The binder, an antibody Fv, covered a patch of helix and adjoining strands where arginines lie among hydrophobic side chains. The target was a nucleotidyltransferase domain-containing protein from Phycisphaerales. All structures and binding outcomes here were predicted computationally, not measured.

Target: MPADAPSSESIAAFCKRWGIRELWLFGSLARGDSTPGSDADVLAIFEPDATTSTWDWPEMTDELAAIFGRPVDLLSAGVLRNPFRRESIMASRRVLYAA

Starting binder: VH: EVKLHQSGAELVNPGASVKISCKAPGYTSTNYFMEWVKQRPGHGLEWIGEILLAVGITNYNEKFKDKATFTADTSSNTAYMQLSSLTSDDSAVYYCAKDQFDYWGQGTTVTVSS VL: DIELTQSPSSMYASLGERVTITCKASQDIDSYLNWFQQKPGKSPKTLIYHTSNLMDGVPSRFSGSGSGQDYSLIISSLEFEDMGIYYCLQDYGDTLTFGGGTKLELK

Computed backbone of the complex, before any changes:
Amino acid sequence: MPADAPSSESIAAFCKRWGIRELWLFGSLARGDSTPGSDADVLAIFEPDATTSTWDWPEMTDELAAIFGRPVDLLSAGVLRNPFRRESIMASRRVLYAA
Amino acid sequence: EVKLHQSGAELVNPGASVKISCKAPGYTSTNYFMEWVKQRPGHGLEWIGEILLAVGITNYNEKFKDKATFTADTSSNTAYMQLSSLTSDDSAVYYCAKDQFDYWGQGTTVTVSS
Amino acid sequence: DIELTQSPSSMYASLGERVTITCKASQDIDSYLNWFQQKPGKSPKTLIYHTSNLMDGVPSRFSGSGSGQDYSLIISSLEFEDMGIYYCLQDYGDTLTFGGGTKLELK
Repeated sequence: MPADAPSSESIAAFCKRWGIRELWLFGSLARGDSTPGSDADVLAIFEPDATTSTWDWPEMTDELAAIFGRPVDLLSAGVLRNPFRRESIMASRRVLYAA
Repeated sequence: EVKLHQSGAELVNPGASVKISCKAPGYTSTNYFMEWVKQRPGHGLEWIGEILLAVGITNYNEKFKDKATFTADTSSNTAYMQLSSLTSDDSAVYYCAKDQFDYWGQGTTVTVSS
Repeated sequence: DIELTQSPSSMYASLGERVTITCKASQDIDSYLNWFQQKPGKSPKTLIYHTSNLMDGVPSRFSGSGSGQDYSLIISSLEFEDMGIYYCLQDYGDTLTFGGGTKLELK
């Protein structure tokens, strides 16, 4: 698979490690109109009892970047409260992992 | 405009459960958060939590996580809140609201008998 | 949780009077502060979002201001229909919280 399409096995292992219930790809990679310089836009929805914190964010982002083979812009589900960001994300999203 | 219709008043025994519905018009998108709010006399308004109908994502106020459970039926554009293990502290008017509180339901009164 | 302290908890005012209701947050909420009105027997109604933006149909006598931790709702000239309870709400944090409310009554 091209670097734009990470393995489902790697994604599942990442989500289980970090207590992520669902992981979504959105933006240009999800639409199929990315360029070589495009970041991967990813949104994480955590399990209710997950202990992940903002201190973990750099490590999670780096692990995802290795999995995707490109820089990752990792967002939390909280951004969905903004109606403009929500509409844009929902229009392009692909579910990469769901527990 | 958008009118939200909530289910009718409930009179219930302590320890029981109740399920409140909140229906948005069928022509509206399901891509929105439905908010749930509790109002008791002397306690003002309390945010219980929210559900994004299209995908079922929920956020609960920690205070209510063991009390309230949100579900939704996207085909009918209806959100539900179940309240469990009812006590007299749960006697209140419960509101739903959508689109960042731009539209509110008419309220559902729950009375827990002693 | 972010606490909102409204002042006053209740007040009397005369028609035509300028009314100011304040809401103080326990931390900086970056202008994510909204105002609601609830008339007796009715559901709450949003008046102002994001500190100062009036909802469609809200009279221009209503205004909002503030920043950081300190926010105000102002009614420039009180009308009979403005009687009711006013609440602030912050949507900066993950848990949304309301102020305790301000009951506005006519003299």

Numbering is sequential along each chain. H: and L: mark the binder's heavy and light chains, and unprefixed residues belong to the target. Initially, H:E50 formed a salt bridge with R81, H:F33 lay against L80 and R81, and CDR-H2 covered W24, I45 and M90.

## Step 1: H:N31T, H:V55L, H:N59L

The model suggested that H:N31T in CDR-H1, with H:V55L and H:N59L in CDR-H2, raised affinity. H:L55 still covered W24 and M90 and added a backbone hydrogen bond to R21, while H:L59 reached A77. The leucines plausibly suited this nonpolar surface. H:T31 kept the backbone bond to R86 but left M90. This became the parent sequence.

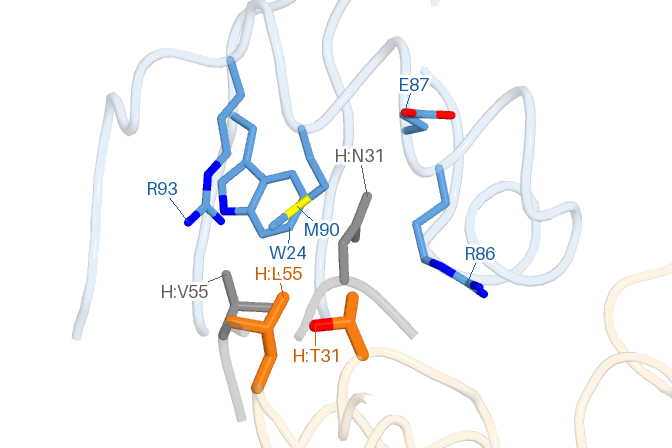
H:V55L and H:N31T near W24, R86 and M90, with old side chains gray, new ones orange and target residues blue. Only one of the repeated predictions is pictured each time, with dashes for its possible hydrogen bonds; only those that persist from model to model count as bonds in the text.

## Step 2: H:G56H, L:G93D

Upon H:G56H in CDR-H2 and L:G93D in CDR-L3, the binder gained predicted affinity. Both positions kept their backbone hydrogen bonds, to R21 and R81 respectively, so the contacts did not explain the gain. Both changes were carried forward.

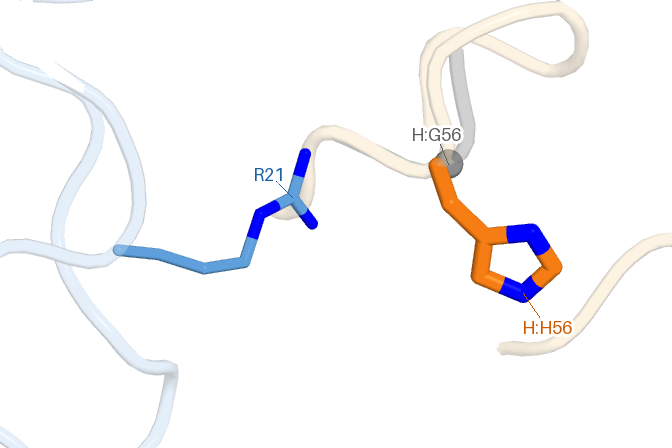
H:G56H beside R21.

## Step 3: H:F33V, H:A54S, H:Q100M

H:F33V, H:A54S and H:Q100M together strengthened modeled binding. In CDR-H3, H:M100 settled against R81, which glutamine had only grazed; methionine can lie along an arginine's aliphatic stem. The smaller H:V33 in CDR-H1 kept R81 but lost L80, and H:E35 gained a salt bridge with R81. H:S54 made no steady contact. This design became the parent sequence.

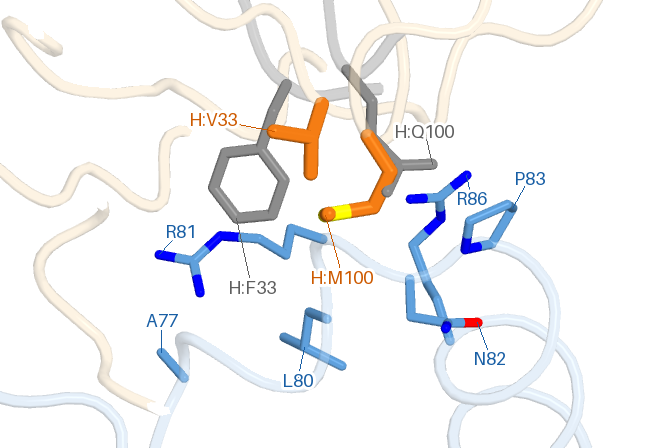
H:F33V and H:Q100M near L80, R81 and P83.

## Step 4: H:V33Q, H:I57V, L:L96E

Placed in the parent sequence, H:V33Q, H:I57V and L:L96E appeared highly unfavorable to predicted binding. L:E96 in CDR-L3 added a salt bridge with R81, but H:E35 lost its own. The shorter H:V57 gave up close contact with W24 and I45, and H:L52 left L80 and R86. Lost hydrophobic contact may have outweighed the new charge pair. The changes were discarded.

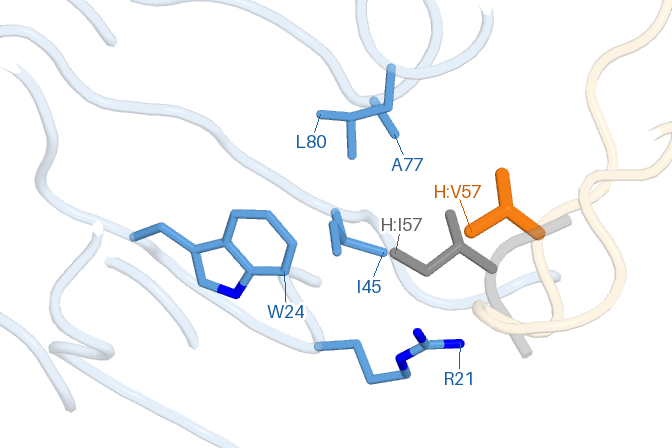
H:I57V near R21, W24 and I45.

## Step 5: H:L55N, H:D99S, L:D94S

The model suggested that H:L55N, H:D99S and L:D94S left affinity far lower. The variant could not be placed reliably and was dropped. In the parent sequence, H:L55 covered W24 and M90, H:D99 paired with R86, and L:D94 hydrogen-bonded to S76 and R81. Losing a hydrophobic side chain and both carboxylates plausibly undermined these contacts.

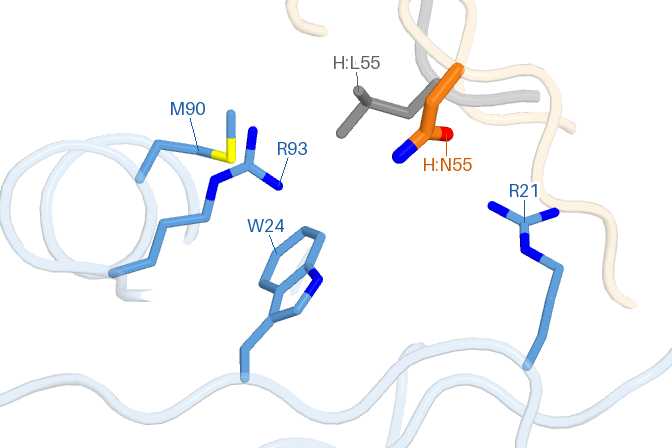
H:L55N near W24 and M90, with the variant laid onto the earlier design's pose.

## Step 6: H:V33A, H:L52P, L:L96M

Upon H:V33A, H:L52P and L:L96M, the binder lost much of its predicted affinity. It adopted a different pose, in which L:M96 still met R81 but H:A33 and H:P52 made no steady contact. Alanine may have been too short to reach R81, and proline a poor substitute for leucine against L80 and R86. None was kept.

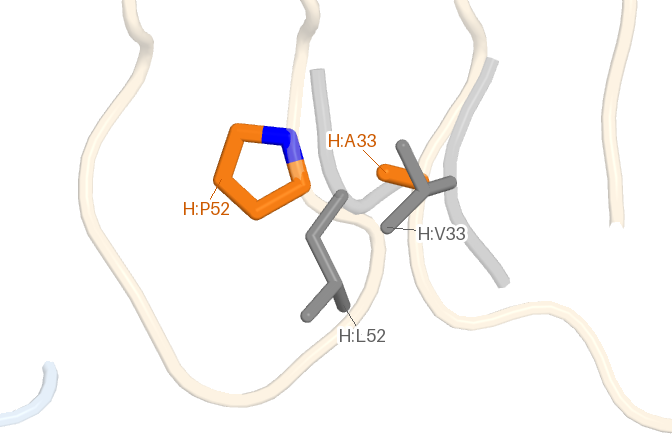
H:V33A and H:L52P, with the old binder laid onto the new pose.

## Step 7: H:L55G, H:D99Y, L:D94I

H:L55G, H:D99Y and L:D94I sharply weakened modeled binding. As in step 5, no reliable placement emerged. Different replacements at the same positions thus fared alike, suggesting that the leucine, the acids or both mattered. The parent sequence stood.

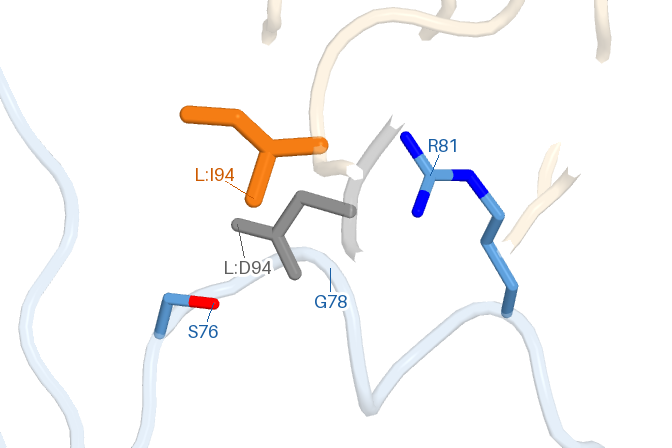
L:D94I near S76, G78 and R81.

## Step 8: H:E35D, H:I57N, L:D93G

In the parent sequence, H:E35D, H:I57N and L:D93G seemed strongly unfavorable to computed binding. The pose shifted, the shorter H:D35 no longer reached R81, and H:D99 lost R86. Polar H:N57 left W24 and only brushed I45, consistent with that surface preferring a hydrophobic partner. L:G93 kept the backbone bond to R81. The variant was set aside.

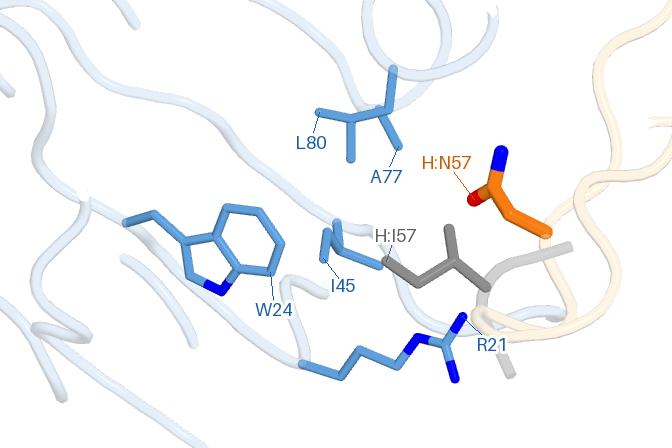
H:I57N near W24, I45 and A77.

## Step 9: H:E50L, H:L52N

The model suggested that H:E50L and H:L52N, both in CDR-H2, greatly lowered affinity. The binder's position became uncertain. The pair removed a carboxylate partner of R81 and put a polar amide where leucine had met L80 and R86; either could have been responsible. Neither was retained.

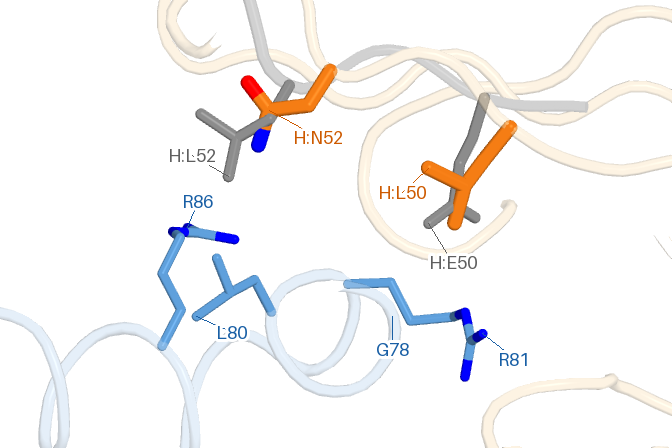
H:E50L and H:L52N near L80, R81 and R86.

## Step 10: H:T31N, H:V33I, L:D93G

With H:T31N, H:V33I and L:D93G, the binder lost predicted affinity. H:N31 restored a backbone bond to R86, which threonine by then only skimmed, and the other changed positions kept their R81 contacts. H:L52 lost L80, but the contacts offered no clear explanation. The parent sequence remained.

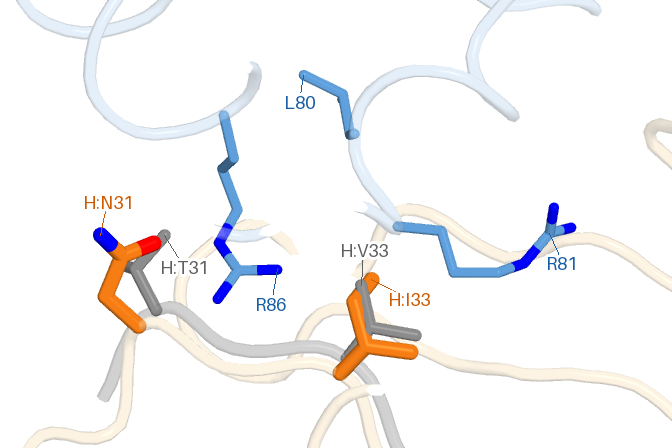
H:V33I and H:T31N near L80, R81 and R86.

## Step 11: H:L52M, H:H56F, L:D93R

H:L52M, H:H56F and L:D93R weakened modeled binding. H:M52 held L80 but not R86, H:F56 lost the backbone bond to R21, and H:I57 left W24, suggesting a looser fit of CDR-H2. L:R93 kept its backbone bond to R81, though its positive charge may have been unwelcome there. These changes were dropped.

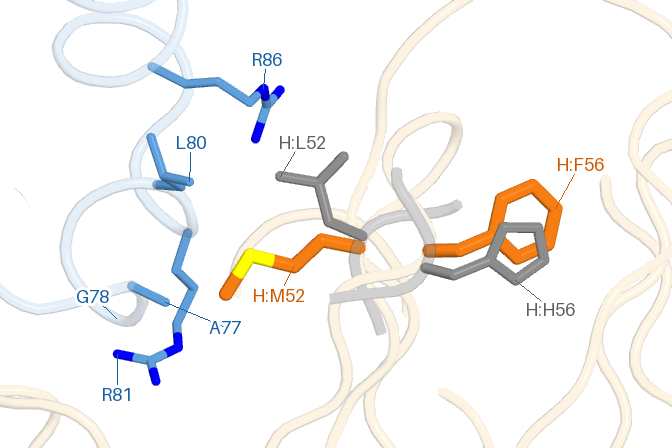
H:L52M and H:H56F, with L80, R81 and R86.

## Step 12: H:I57V, H:L59N, H:M100E

Introducing H:I57V, H:L59N and H:M100E appeared very unfavorable to predicted binding. H:V57 kept I45 but lost W24, and H:N59 left A77. H:E100 lay against P83 instead of pairing with R81, which also lost H:V33 and H:E35. Reduced nonpolar contact was a likely cause, and the variant was discarded.

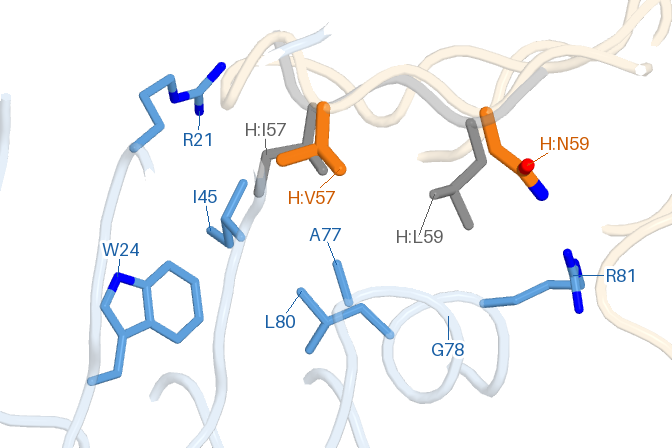
H:I57V and H:L59N near W24, I45 and A77.

## Step 13: H:T31V, L:D94W

The model suggested that H:T31V and L:D94W lowered affinity. H:V31 made a backbone bond to R86. L:W94 rested against T54 and S76 and kept the backbone bond to R81, but lost aspartate's hydrogen bond to S76, while H:L55 left W24. Added bulk apparently did not compensate, and neither change was kept.

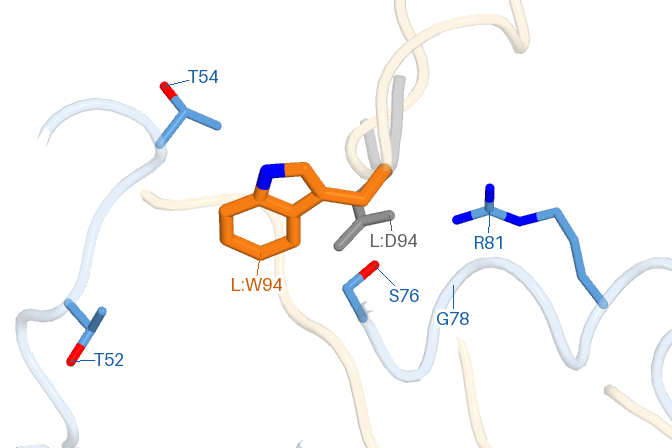
L:D94W near T54, S76 and R81.

## Step 14: H:T31N, H:L59N, H:M100E

Upon H:T31N, H:L59N and H:M100E, predicted affinity fell. H:N31 hydrogen-bonded to R86, but H:D99 lost its salt bridge there, H:N59 again left A77, and H:E100 traded R81 for P83. The decline was milder than in step 12, possibly because H:I57 was intact, although H:T31N also differed. The parent sequence stood.

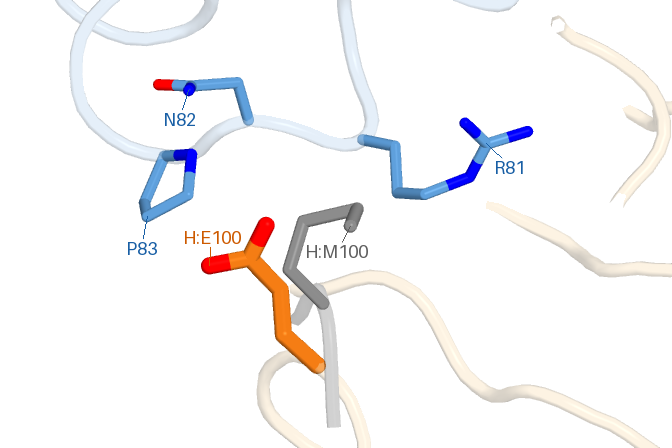
H:M100E near R81, N82 and P83.

## Step 15: H:V33W, H:E50D, H:D99E

H:V33W, H:E50D and H:D99E strengthened modeled binding. H:W33 lay against L80 and R81 and hydrogen-bonded to the L80 backbone, as an indole can and valine's side chain cannot. H:D50 and H:E99 preserved the salt bridges with R81 and R86, although H:E35 lost its bridge. Tryptophan was a plausible contributor but was not tested alone. All three were kept.

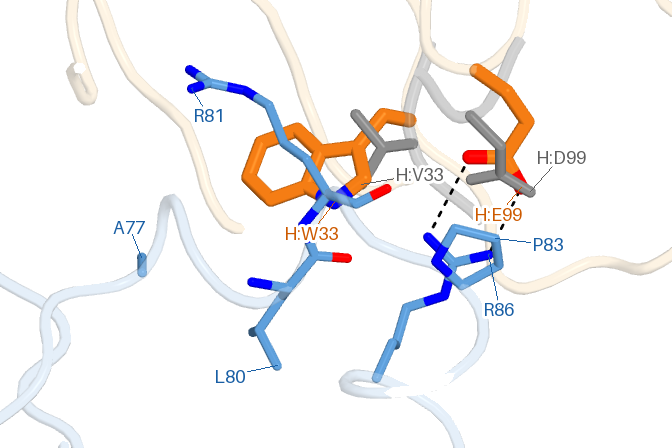
H:V33W and H:D99E near L80, R81 and R86.

## What the predictions favored

The step 15 design, combining the changes retained from steps 1, 2, 3 and 15, was the best overall. It had a confidently modeled interface and far stronger predicted binding than the start.

Final binder: VH: EVKLHQSGAELVNPGASVKISCKAPGYTSTTYWMEWVKQRPGHGLEWIGDILLSLHITLYNEKFKDKATFTADTSSNTAYMQLSSLTSDDSAVYYCAKEMFDYWGQGTTVTVSS VL: DIELTQSPSSMYASLGERVTITCKASQDIDSYLNWFQQKPGKSPKTLIYHTSNLMDGVPSRFSGSGSGQDYSLIISSLEFEDMGIYYCLQDYDDTLTFGGGTKLELK

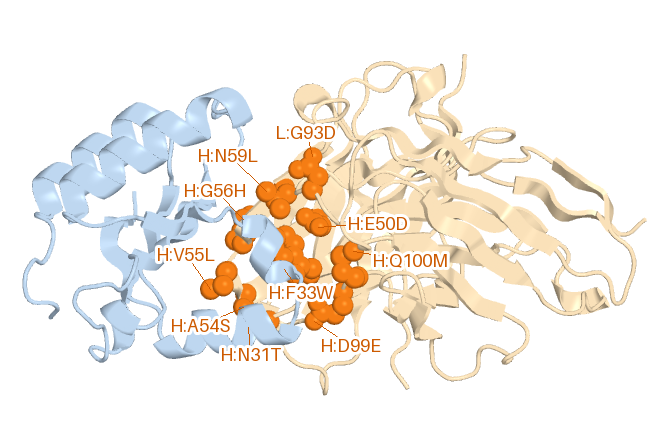
The final complex, with the target pale blue, the binder pale orange and side chains differing from the start as orange spheres.

Because changes came in groups, individual preferences remained inferences. The predictions favored surrounding R81 with an acid at H:50, tryptophan at H:33 and nonpolar side chains at H:100 and L:96. They also favored an acid at H:99 for R86 and aspartate at L:94 for S76 and the G78 backbone. CDR-H2 did best with sizable aliphatic residues: H:L52 against L80 and R86, H:L55 against W24 and M90, H:I57 against W24 and I45, and H:L59 against A77. Backbone bonds from H:55 and H:56 held R21.

The predictions argued against shortening these CDR-H2 hydrophobic residues or making them polar, removing the acids at H:50, H:99 or L:94, and replacing the nonpolar neighbors of R81 with further acids.